# Nanobody mutations at the surface of a cation diffusion facilitator

## The target surface

The binder covered a patch formed by the end of one helix, the loop following it and the side of a second helix. This surface belonged to a cation diffusion facilitator family transporter from Rhodospirillales, and the sequence used may represent a single domain.

Target sequence: MRSLGVLMDRELPDSERKRVREVVLSHPEARGLHDLRTRSTGTGEHIEFHLELDPDLTLARAHDITDDIEQHLRAAFPTAEFTIHQEPAGLEDERLDHRLRR

Starting nanobody: QVQLVESGGGLVQPGGSLRLSCAASGFIFKDYYMSWVRQAPGEGFEWVSSISETGIVFDGDSAKGRFTTSRDDAKNTLYLQMSNLQPEDTGVYYCATHSHGTGYRDYDSWGQGTQVTVSS

Backbone model:
Amino acid sequence: MRSLGVLMDRELPDSERKRVREVVLSHPEARGLHDLRTRSTGTGEHIEFHLELDPDLTLARAHDITDDIEQHLRAAFPTAEFTIHQEPAGLEDERLDHRLRR
Amino acid sequence: QVQLVESGGGLVQPGGSLRLSCAASGFIFKDYYMSWVRQAPGEGFEWVSSISETGIVFDGDSAKGRFTTSRDDAKNTLYLQMSNLQPEDTGVYYCATHSHGTGYRDYDSWGQGTQVTVSS
């Protein structure tokens, strides 16, 4: 029996995924979150998502917002690793709207 | 119809403490993000802190380590406990409401503010 075969790569429980969304979306500048992917790893978690931010933010400000969010997440999930993808809010919705107009 | 009334400001010496309150009415307080914002004389507005509906707090640089933001949904009241105040903290302190994802600079409603003066 492989030692890692007992530790299946599963999504975190729904309550933990809800907690991630709650922390992230509690930042007043967080416009949205999507593509949340979570998995349990042998000794911790991997948490990955796309953070939607105001497209007019400076890079420095976007970095500060993301860093504040990650610090809060680390308090809630002290053994987790995070991958946060910054995205401009609104651009995806505009392209989708054009495709749905037919 | 939304009303926000700040109180608790005053004159303090450097290193002192104040507790600000914001009494809210005209909306379902427990459902709203609340923020503290300040304005020093002759300056623009500075975000101080925000607290979500569930009590998660994000602090601006000026508040980190010195100010504590809390809310009491039963009393429709937002609080800012300030400690180790310095002359740079002098200004008018406002509470404000906004929706999720609108940014802390896009406030829907503001109070009239309470003056904090830190000087020897």
């Amino acid at each position: 029996m492989r030692s890692l075969g007992v530790l299946m790569d599963r999504e975190l429980p729904d309550s933990e995924r809800k907690r991630v969304r709650e922390v992230v979306l509690s930042h007043p500048e967080a416009r949205g979150l999507h593509d949340l992917r979570t998995r349990s790893t042998g000794t911790g978690e991997h948490i990955e998502f796309h953070l939607e931010l105001d497209p007019d933010l400076t890079l420095a400000r976007a970095h500060d917002i993301t860093d504040d969010i990650e610090q809060h997440l680390r308090a809630a999930f002290p053994t987790a690793e995070f991958t946060i993808h910054q995205e401009p809010a609104g651009l995806e919705d505009e392209r989708l709207d054009h495709r749905l107009r037919r | 119809q939304v009303q926000l009334v700040e109180s608790g400001g005053g004159l303090v010496q450097p290193g002192g403490s104040l507790r600000l309150s914001c009494a809210a009415s005209g909306f379902i307080f427990k459902d709203y993000y609340m923020s503290w914002v300040r304005q020093a004389p002759g300056e623009g507005f500075e975000w101080v802190s925000s607290i979500s509906e569930t009590g998660i707090v994000f602090d601006g640089d000026s508040a980190k380590g010195r100010f504590t933001t809390s809310r009491d949904d039963a009393k429709n009241t937002l609080y800012l406990q300030m400690s180790n105040l310095q002359p740079e903290d002098t200004g008018v302190y406002y509470c404000a409401t906004h929706s999720h994802g609108t940014g802390y600079r896009d406030y829907d409603s503001w109070g009239q503010g309470t003056q904090v003066t830190v000087s020897s």

Each effect reported here came from a model's rating of a predicted interface, so structures and outcomes alike were computed, not measured. Residues were numbered sequentially along each chain, without an antibody numbering scheme.

Of the binder's three variable loops (CDR1 to CDR3), CDR2 made most of the starting contacts, through T54, I56, V57 and F58. Y33 of CDR1 met target S26, while in the framework W47 rested on target P28 and K64 formed a salt bridge with target D68. Each step mutated the best design so far, called the reference, and was compared with it.

## CDR3 and the CDR2 contact face

Step 1 changed G to D at position 101 in CDR3, and predicted binding was essentially unchanged. Neither residue held a steady contact with the target, so the added charge apparently had nothing to attract or repel. The reference kept its glycine.

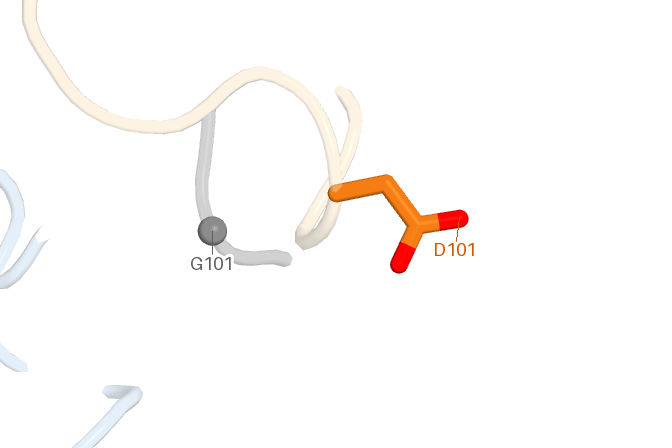
G to D at position 101, with the old side chain gray and the new one orange; target residues, blue in the close-ups, were too distant to draw here. The close-ups each come from a single predicted structure, whose polar contacts are dashed; a bond that most other predictions lack is treated as absent in the text.

Step 2, S to H at position 52 in CDR2, ranked far worse. The serine had only grazed target S26, and with histidine the binder could not be placed with confidence. An imidazole ring may have been too bulky for the space beside the helix end.

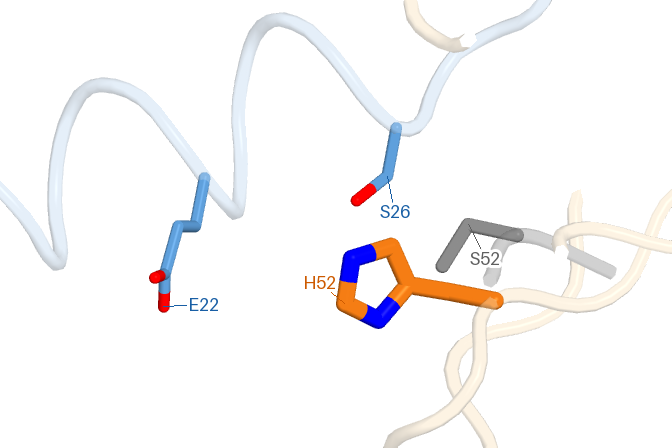
S to H at position 52, with target E22 and S26.

In step 3, F to S at position 58 in CDR2 made predicted binding much weaker. The phenyl ring had lain against target S26, H27 and P28 on one side and D68, I69 and H72 on the other. No reliable pose remained with serine, which was probably too small and polar to bridge the two helices.

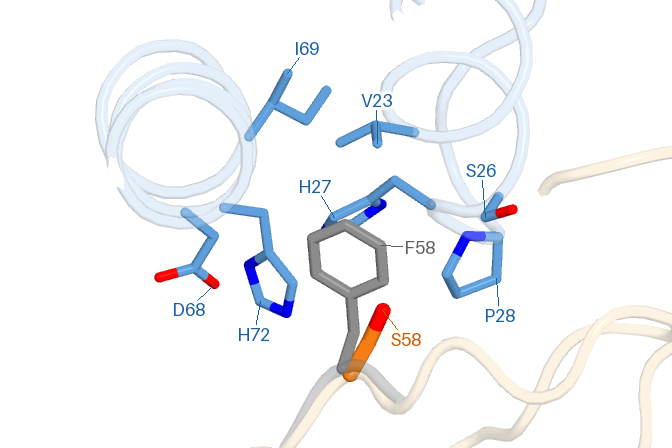
F to S at position 58, overlaid on the earlier pose among target S26, H27, P28, D68, I69 and H72.

Step 4 combined F to Y at position 58 with G to P at position 103, and predicted binding improved. Tyrosine kept the ring's contacts and added a hydrogen bond to the backbone of target V23. In CDR3, proline brushed target P28 and R31, where glycine had made no lasting contact. The new bond or a stiffer loop could each have helped, but their effects were not separated. Both mutations entered the reference.

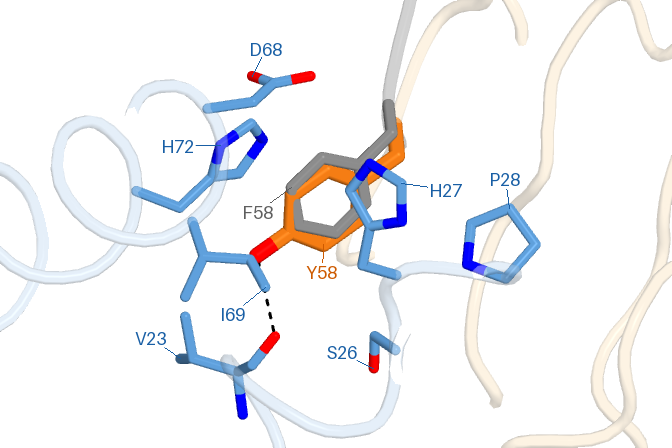
F to Y at position 58, with target V23, S26, H27, P28, D68, I69 and H72.

## CDR2 and CDR1 around the helix end

With S to D at position 50 in CDR2, step 5 ranked far below the reference. Serine had been in marginal contact with target P28, whereas aspartate pressed against it. The pose shifted, and binder Y104 also came to rest on that proline. The added contact probably could not repay the cost of placing a carboxylate against a nonpolar ring.

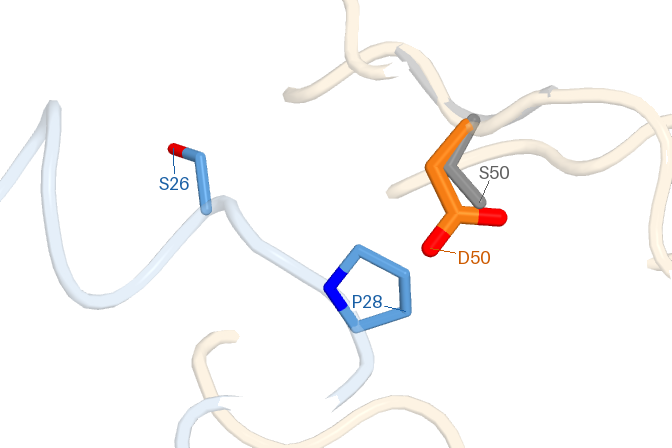
S to D at position 50 near target S26 and P28, with the old binder overlaid on the new pose.

Step 6 paired I to G at position 56 with Y to F at position 58, and predicted binding was greatly reduced. I56 had covered target E22, V23 and S26, and Y58 had bonded to the target V23 backbone. The variant had no dependable pose. Because phenylalanine had supported a pose in the starting design, the loss of isoleucine's nonpolar bulk was the likelier cause, although it was not tested alone.

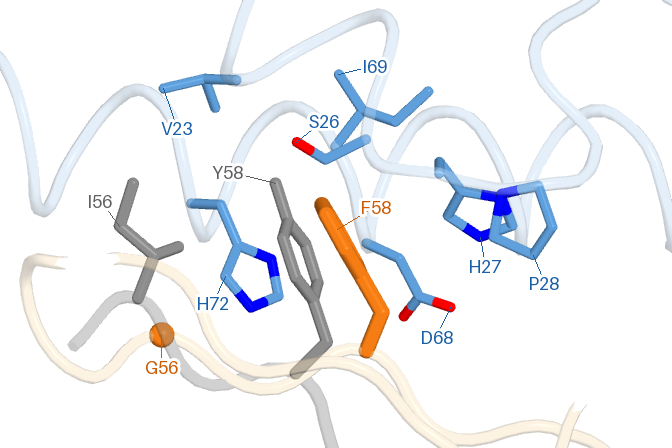
I to G at position 56 and Y to F at position 58, with target V23, S26, H27, I69 and H72.

Step 7 applied S to H at position 52 to the reference from step 4, and it ranked worse. This time a pose was retained, with histidine lying more fully against target S26 than serine had, but binder T54 lost its hydrogen bond to target E22. Crowding by the larger side chain was again a plausible explanation.

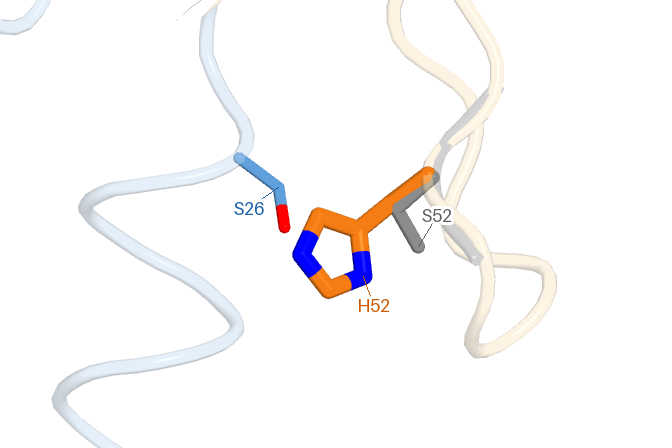
S to H at position 52 beside target S26, with the old binder overlaid on the new pose.

Y to E at position 33 and S to R at position 52, made together in step 8, gave much weaker predicted binding. Y33 had leaned on target S26 and bonded to its backbone, with binder S52 close by. The model found no convincing placement for the variant. Two charged side chains may have suited this uncharged spot poorly, though neither could be blamed individually.

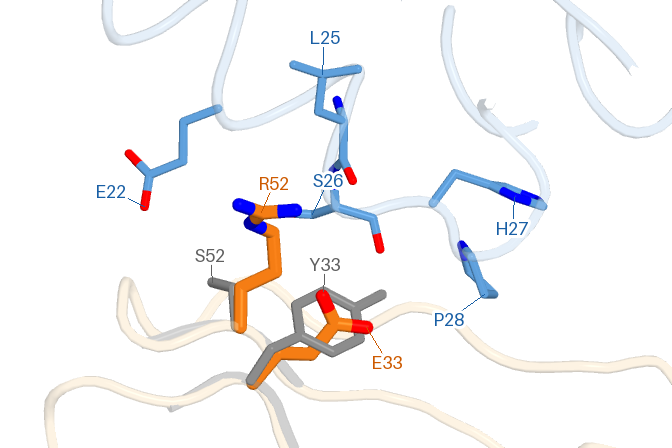
Y to E at position 33 and S to R at position 52, overlaid on the earlier pose by target E22 and L25 to P28.

Step 9 changed T to V at position 54 in CDR2, and the design ranked better. Valine, similar in shape but lacking the hydroxyl, stayed against target E22 while giving up threonine's hydrogen bond to it. That bond may have been worth little in competition with water, and a methyl group may have suited the glutamate's aliphatic stem. V54 was carried forward.

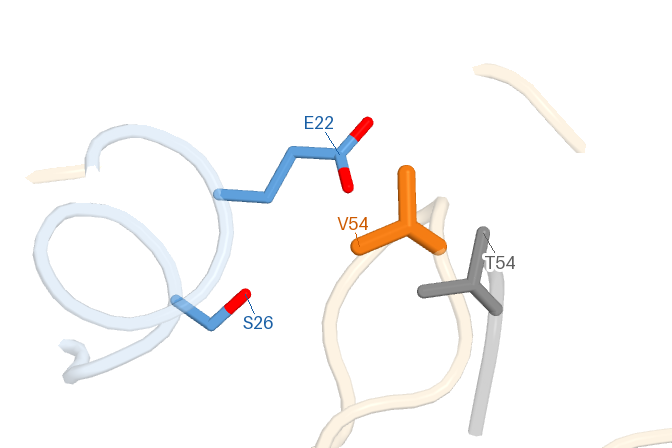
T to V at position 54, with target E22 and S26.

## Position 58 and the CDR3 loop

In step 10, Y to G at position 58 and P to D at position 103 sharply reduced predicted binding. Glycine removed both the ring between the helices and its hydrogen bond, and the pose became uncertain. P103 had only skimmed target R31, so the missing ring was the more probable cause, in line with step 3.

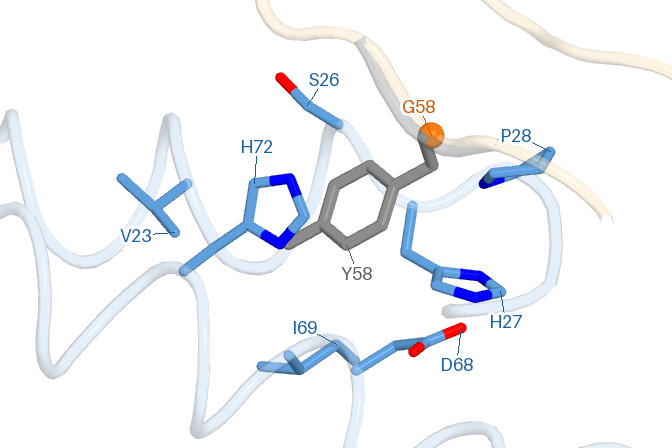
Y to G at position 58, overlaid on the earlier pose among target V23, S26, H27, D68, I69 and H72.

Step 11 introduced S to F at position 52, Y to R at position 58 and G to M at position 101, and it ranked far worse. In the current reference, S52 hydrogen-bonded to target S26, Y58 spanned the helices, and the G101 backbone bonded to the backbone of target P28 and A30. With all three sites altered, no trustworthy pose emerged, and the loss could not be assigned to one of them.

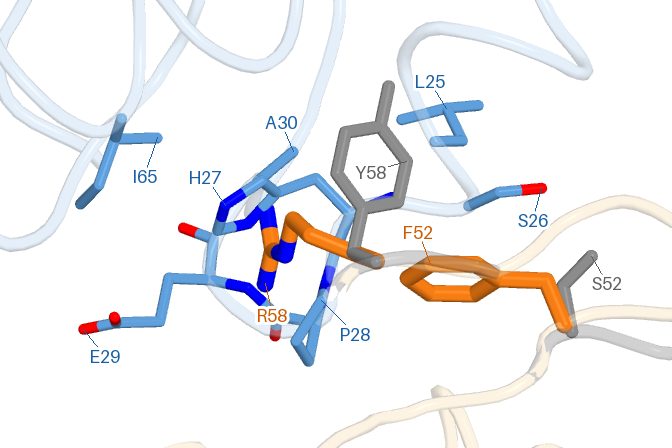
S to F at position 52 and Y to R at position 58, overlaid on the earlier pose with target L25 to A30 and I65.

Step 12 made two CDR3 mutations, Y to V at position 104 and D to N at position 106, and predicted binding was weaker. Neither position touched the target steadily before or after. Elsewhere, binder Y33 gained contact with target P28 and lost the hydrogen bond it had by then formed to the target L25 backbone, suggesting an indirect effect.

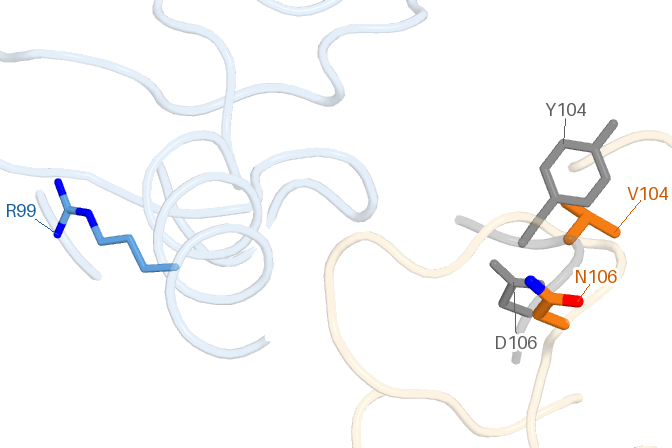
Y to V at position 104 and D to N at position 106, with target R99.

Step 13, D to N at position 106 alone, also ranked worse. The residue again had no stable target contact, and binder Y33 again settled against target P28. Replacing the carboxylate with an amide was therefore enough to lower the ranking, although the contacts did not explain why.

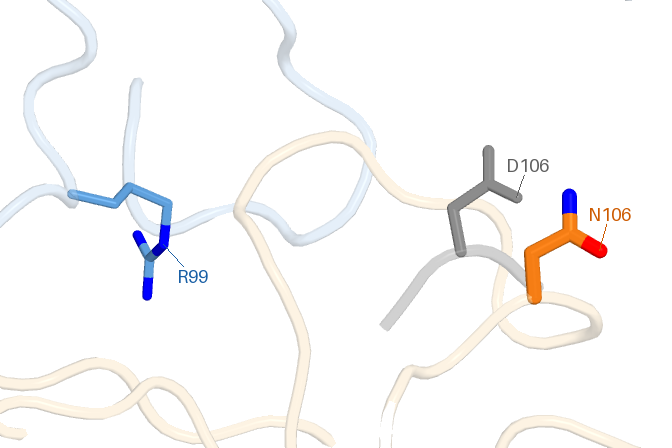
D to N at position 106, with target R99.

## The target loop and its neighboring helices

Step 14 brought together Y to L at position 33, G to R at position 101 and Y to V at position 104, and predicted binding was stronger. Y33 had contacted target L25 and S26 and bonded to the L25 backbone, whereas leucine lay against target S26 and P28. R101 now supplied a bond to that same backbone and rested along target P28 and A30, replacing glycine's backbone bonds. Arginine's long stem and hydrogen-donating tip seemed suited to this double role. Position 104 still made no steady contact.

Nearby, binder T102 gained a backbone-to-backbone bond with target P28, and binder R105 a salt bridge with target D54, while binder Y58 lost contact with target P28. No single mutation could be credited, and all three passed into the reference.

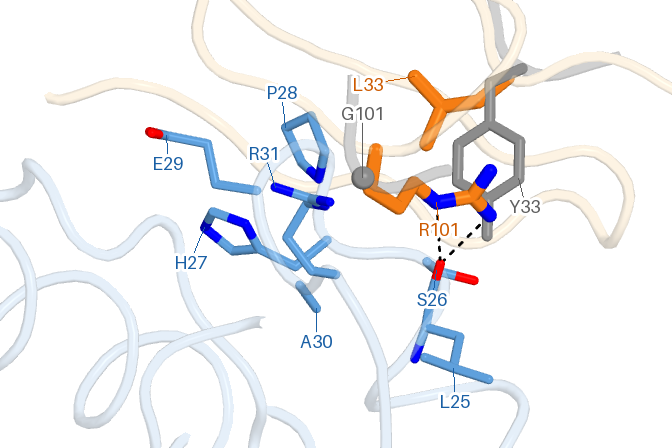
Y to L at position 33 and G to R at position 101, with target L25 to R31.

In step 15, I to M at position 56 and R to Q at position 101 made predicted binding far weaker. Methionine kept isoleucine's contacts with target V23 and S26 but exchanged E22 for H72. Glutamine lost arginine's hold on target L25, P28 and A30 and merely grazed R31. Binder T102 lost its backbone bond, and binder V104 moved onto target P28 and E29. The shorter side chain at 101 may have let CDR3 slip, though methionine could also have contributed.

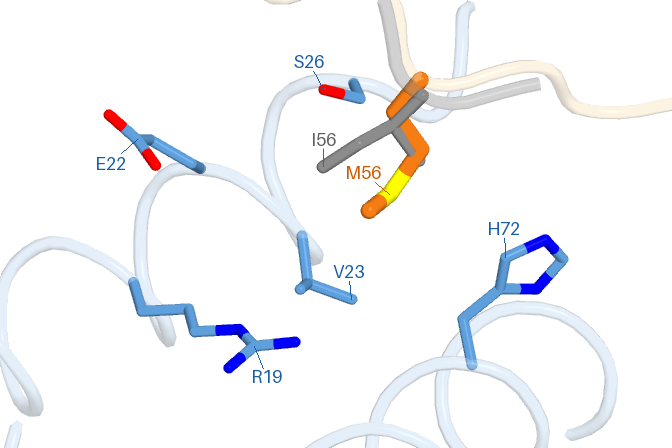
I to M at position 56, with target R19, E22, V23, S26 and H72.

Step 16, H to Q at position 100 in CDR3, ranked about level with the reference. Histidine had made no consistent contact, while glutamine lightly touched target R31, which binder R101 now met as well. These peripheral contacts seemed to add little, and H100 was retained.

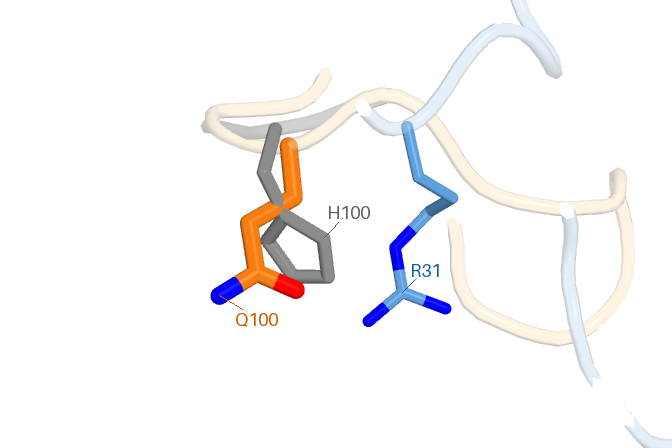
H to Q at position 100, with target R31.

Step 17 changed Y to Q at position 58, and predicted binding was greatly reduced. Tyrosine had bonded to the target V23 backbone and fitted against S26, H27, D68, I69 and H72. Glutamine can also donate hydrogen bonds, yet it left the binder without a credible pose, suggesting that the site needed the broad ring.

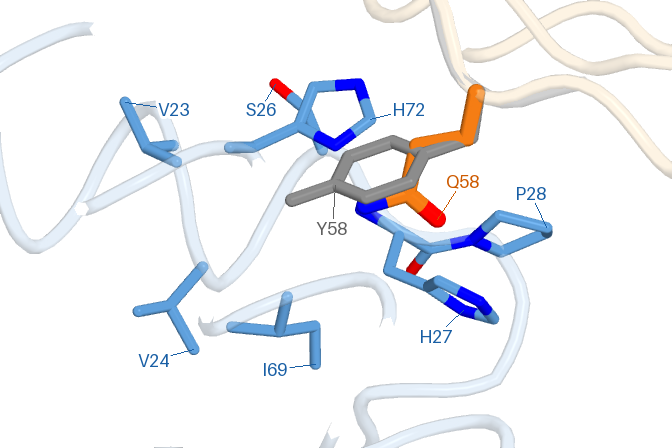
Y to Q at position 58, overlaid on the earlier pose among target V23, S26, H27, I69 and H72.

With Y to R at position 58 and Y to L at position 107, step 18 ranked far worse, and the binder's placement was again uncertain. Y107 in CDR3 had made only glancing contact with target P28, so position 58 was the likelier source. As in step 11, a flexible, charged arginine appeared to be a poor substitute for the ring, although neither step isolated it.

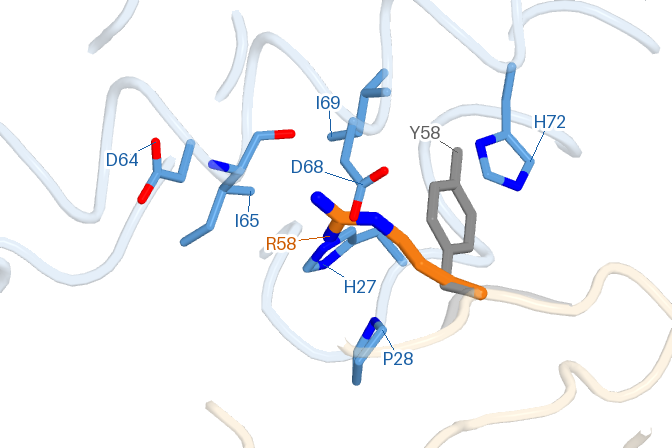
Y to R at position 58, overlaid on the earlier pose among target H27, P28, D64, I65, D68, I69 and H72.

Step 19 combined L to N at position 33, S to A at position 52 and R to Y at position 101, and predicted binding was much weaker. Asparagine lost leucine's contacts with target S26 and P28. Alanine still met target S26 but had no hydroxyl to bond with it. Tyrosine only brushed target A30 and R31, and both arginine's bond to target L25 and the bond from binder T102 to target P28 disappeared. Any of these losses could have contributed.

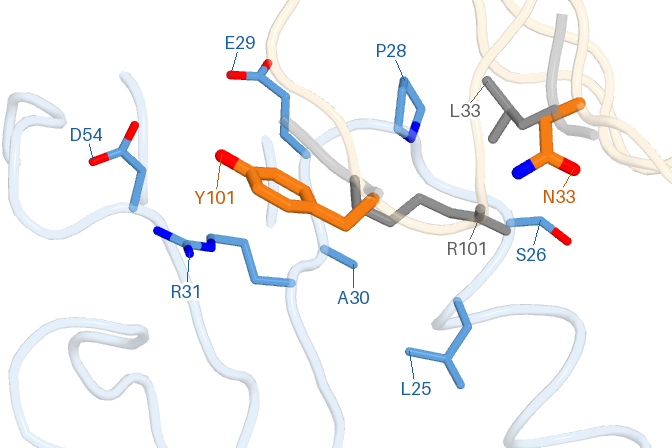
L to N at position 33 and R to Y at position 101, with target L25, S26, P28, A30, R31 and D54.

## The whole interface

The best design overall was the reference established in step 14. It ranked far better than the start and had a confidently predicted interface. It carried Y58 and P103 from step 4, V54 from step 9, and L33, R101 and V104 from step 14.

Final nanobody: QVQLVESGGGLVQPGGSLRLSCAASGFIFKDYLMSWVRQAPGEGFEWVSSISEVGIVYDGDSAKGRFTTSRDDAKNTLYLQMSNLQPEDTGVYYCATHSHRTPVRDYDSWGQGTQVTVSS

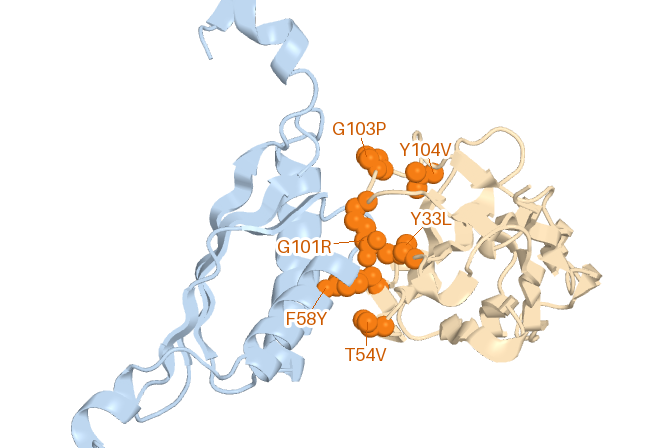
The final complex, with the target pale blue, the binder pale orange and the side chains that differed from the start as orange spheres.

The predictions favored an aromatic ring at binder position 58, between the two target helices, with tyrosine also able to bond to the target V23 backbone. Around it, they favored branched nonpolar residues at 54 and 56 along the first helix, and small serines at 50 and 52 facing target P28 and S26. Binder W47 on target P28, binder K64 paired with target D68, and the binder V57 backbone bonded to target H72 completed that side.

At the target loop, the favored combination was leucine at binder position 33 and arginine at 101, covering target P28 and bonding to the target L25 backbone. It was supported by the backbone of binder T102, and by binder P103 and R105 at target D54. Aspartate was preferred to asparagine at 106 despite making no steady contact.

The predictions argued against a nonaromatic residue at 58, a negative charge at 50 and bulk at 52. Less certainly, since those mutations came in combinations, they also argued against giving up I56, L33 or R101.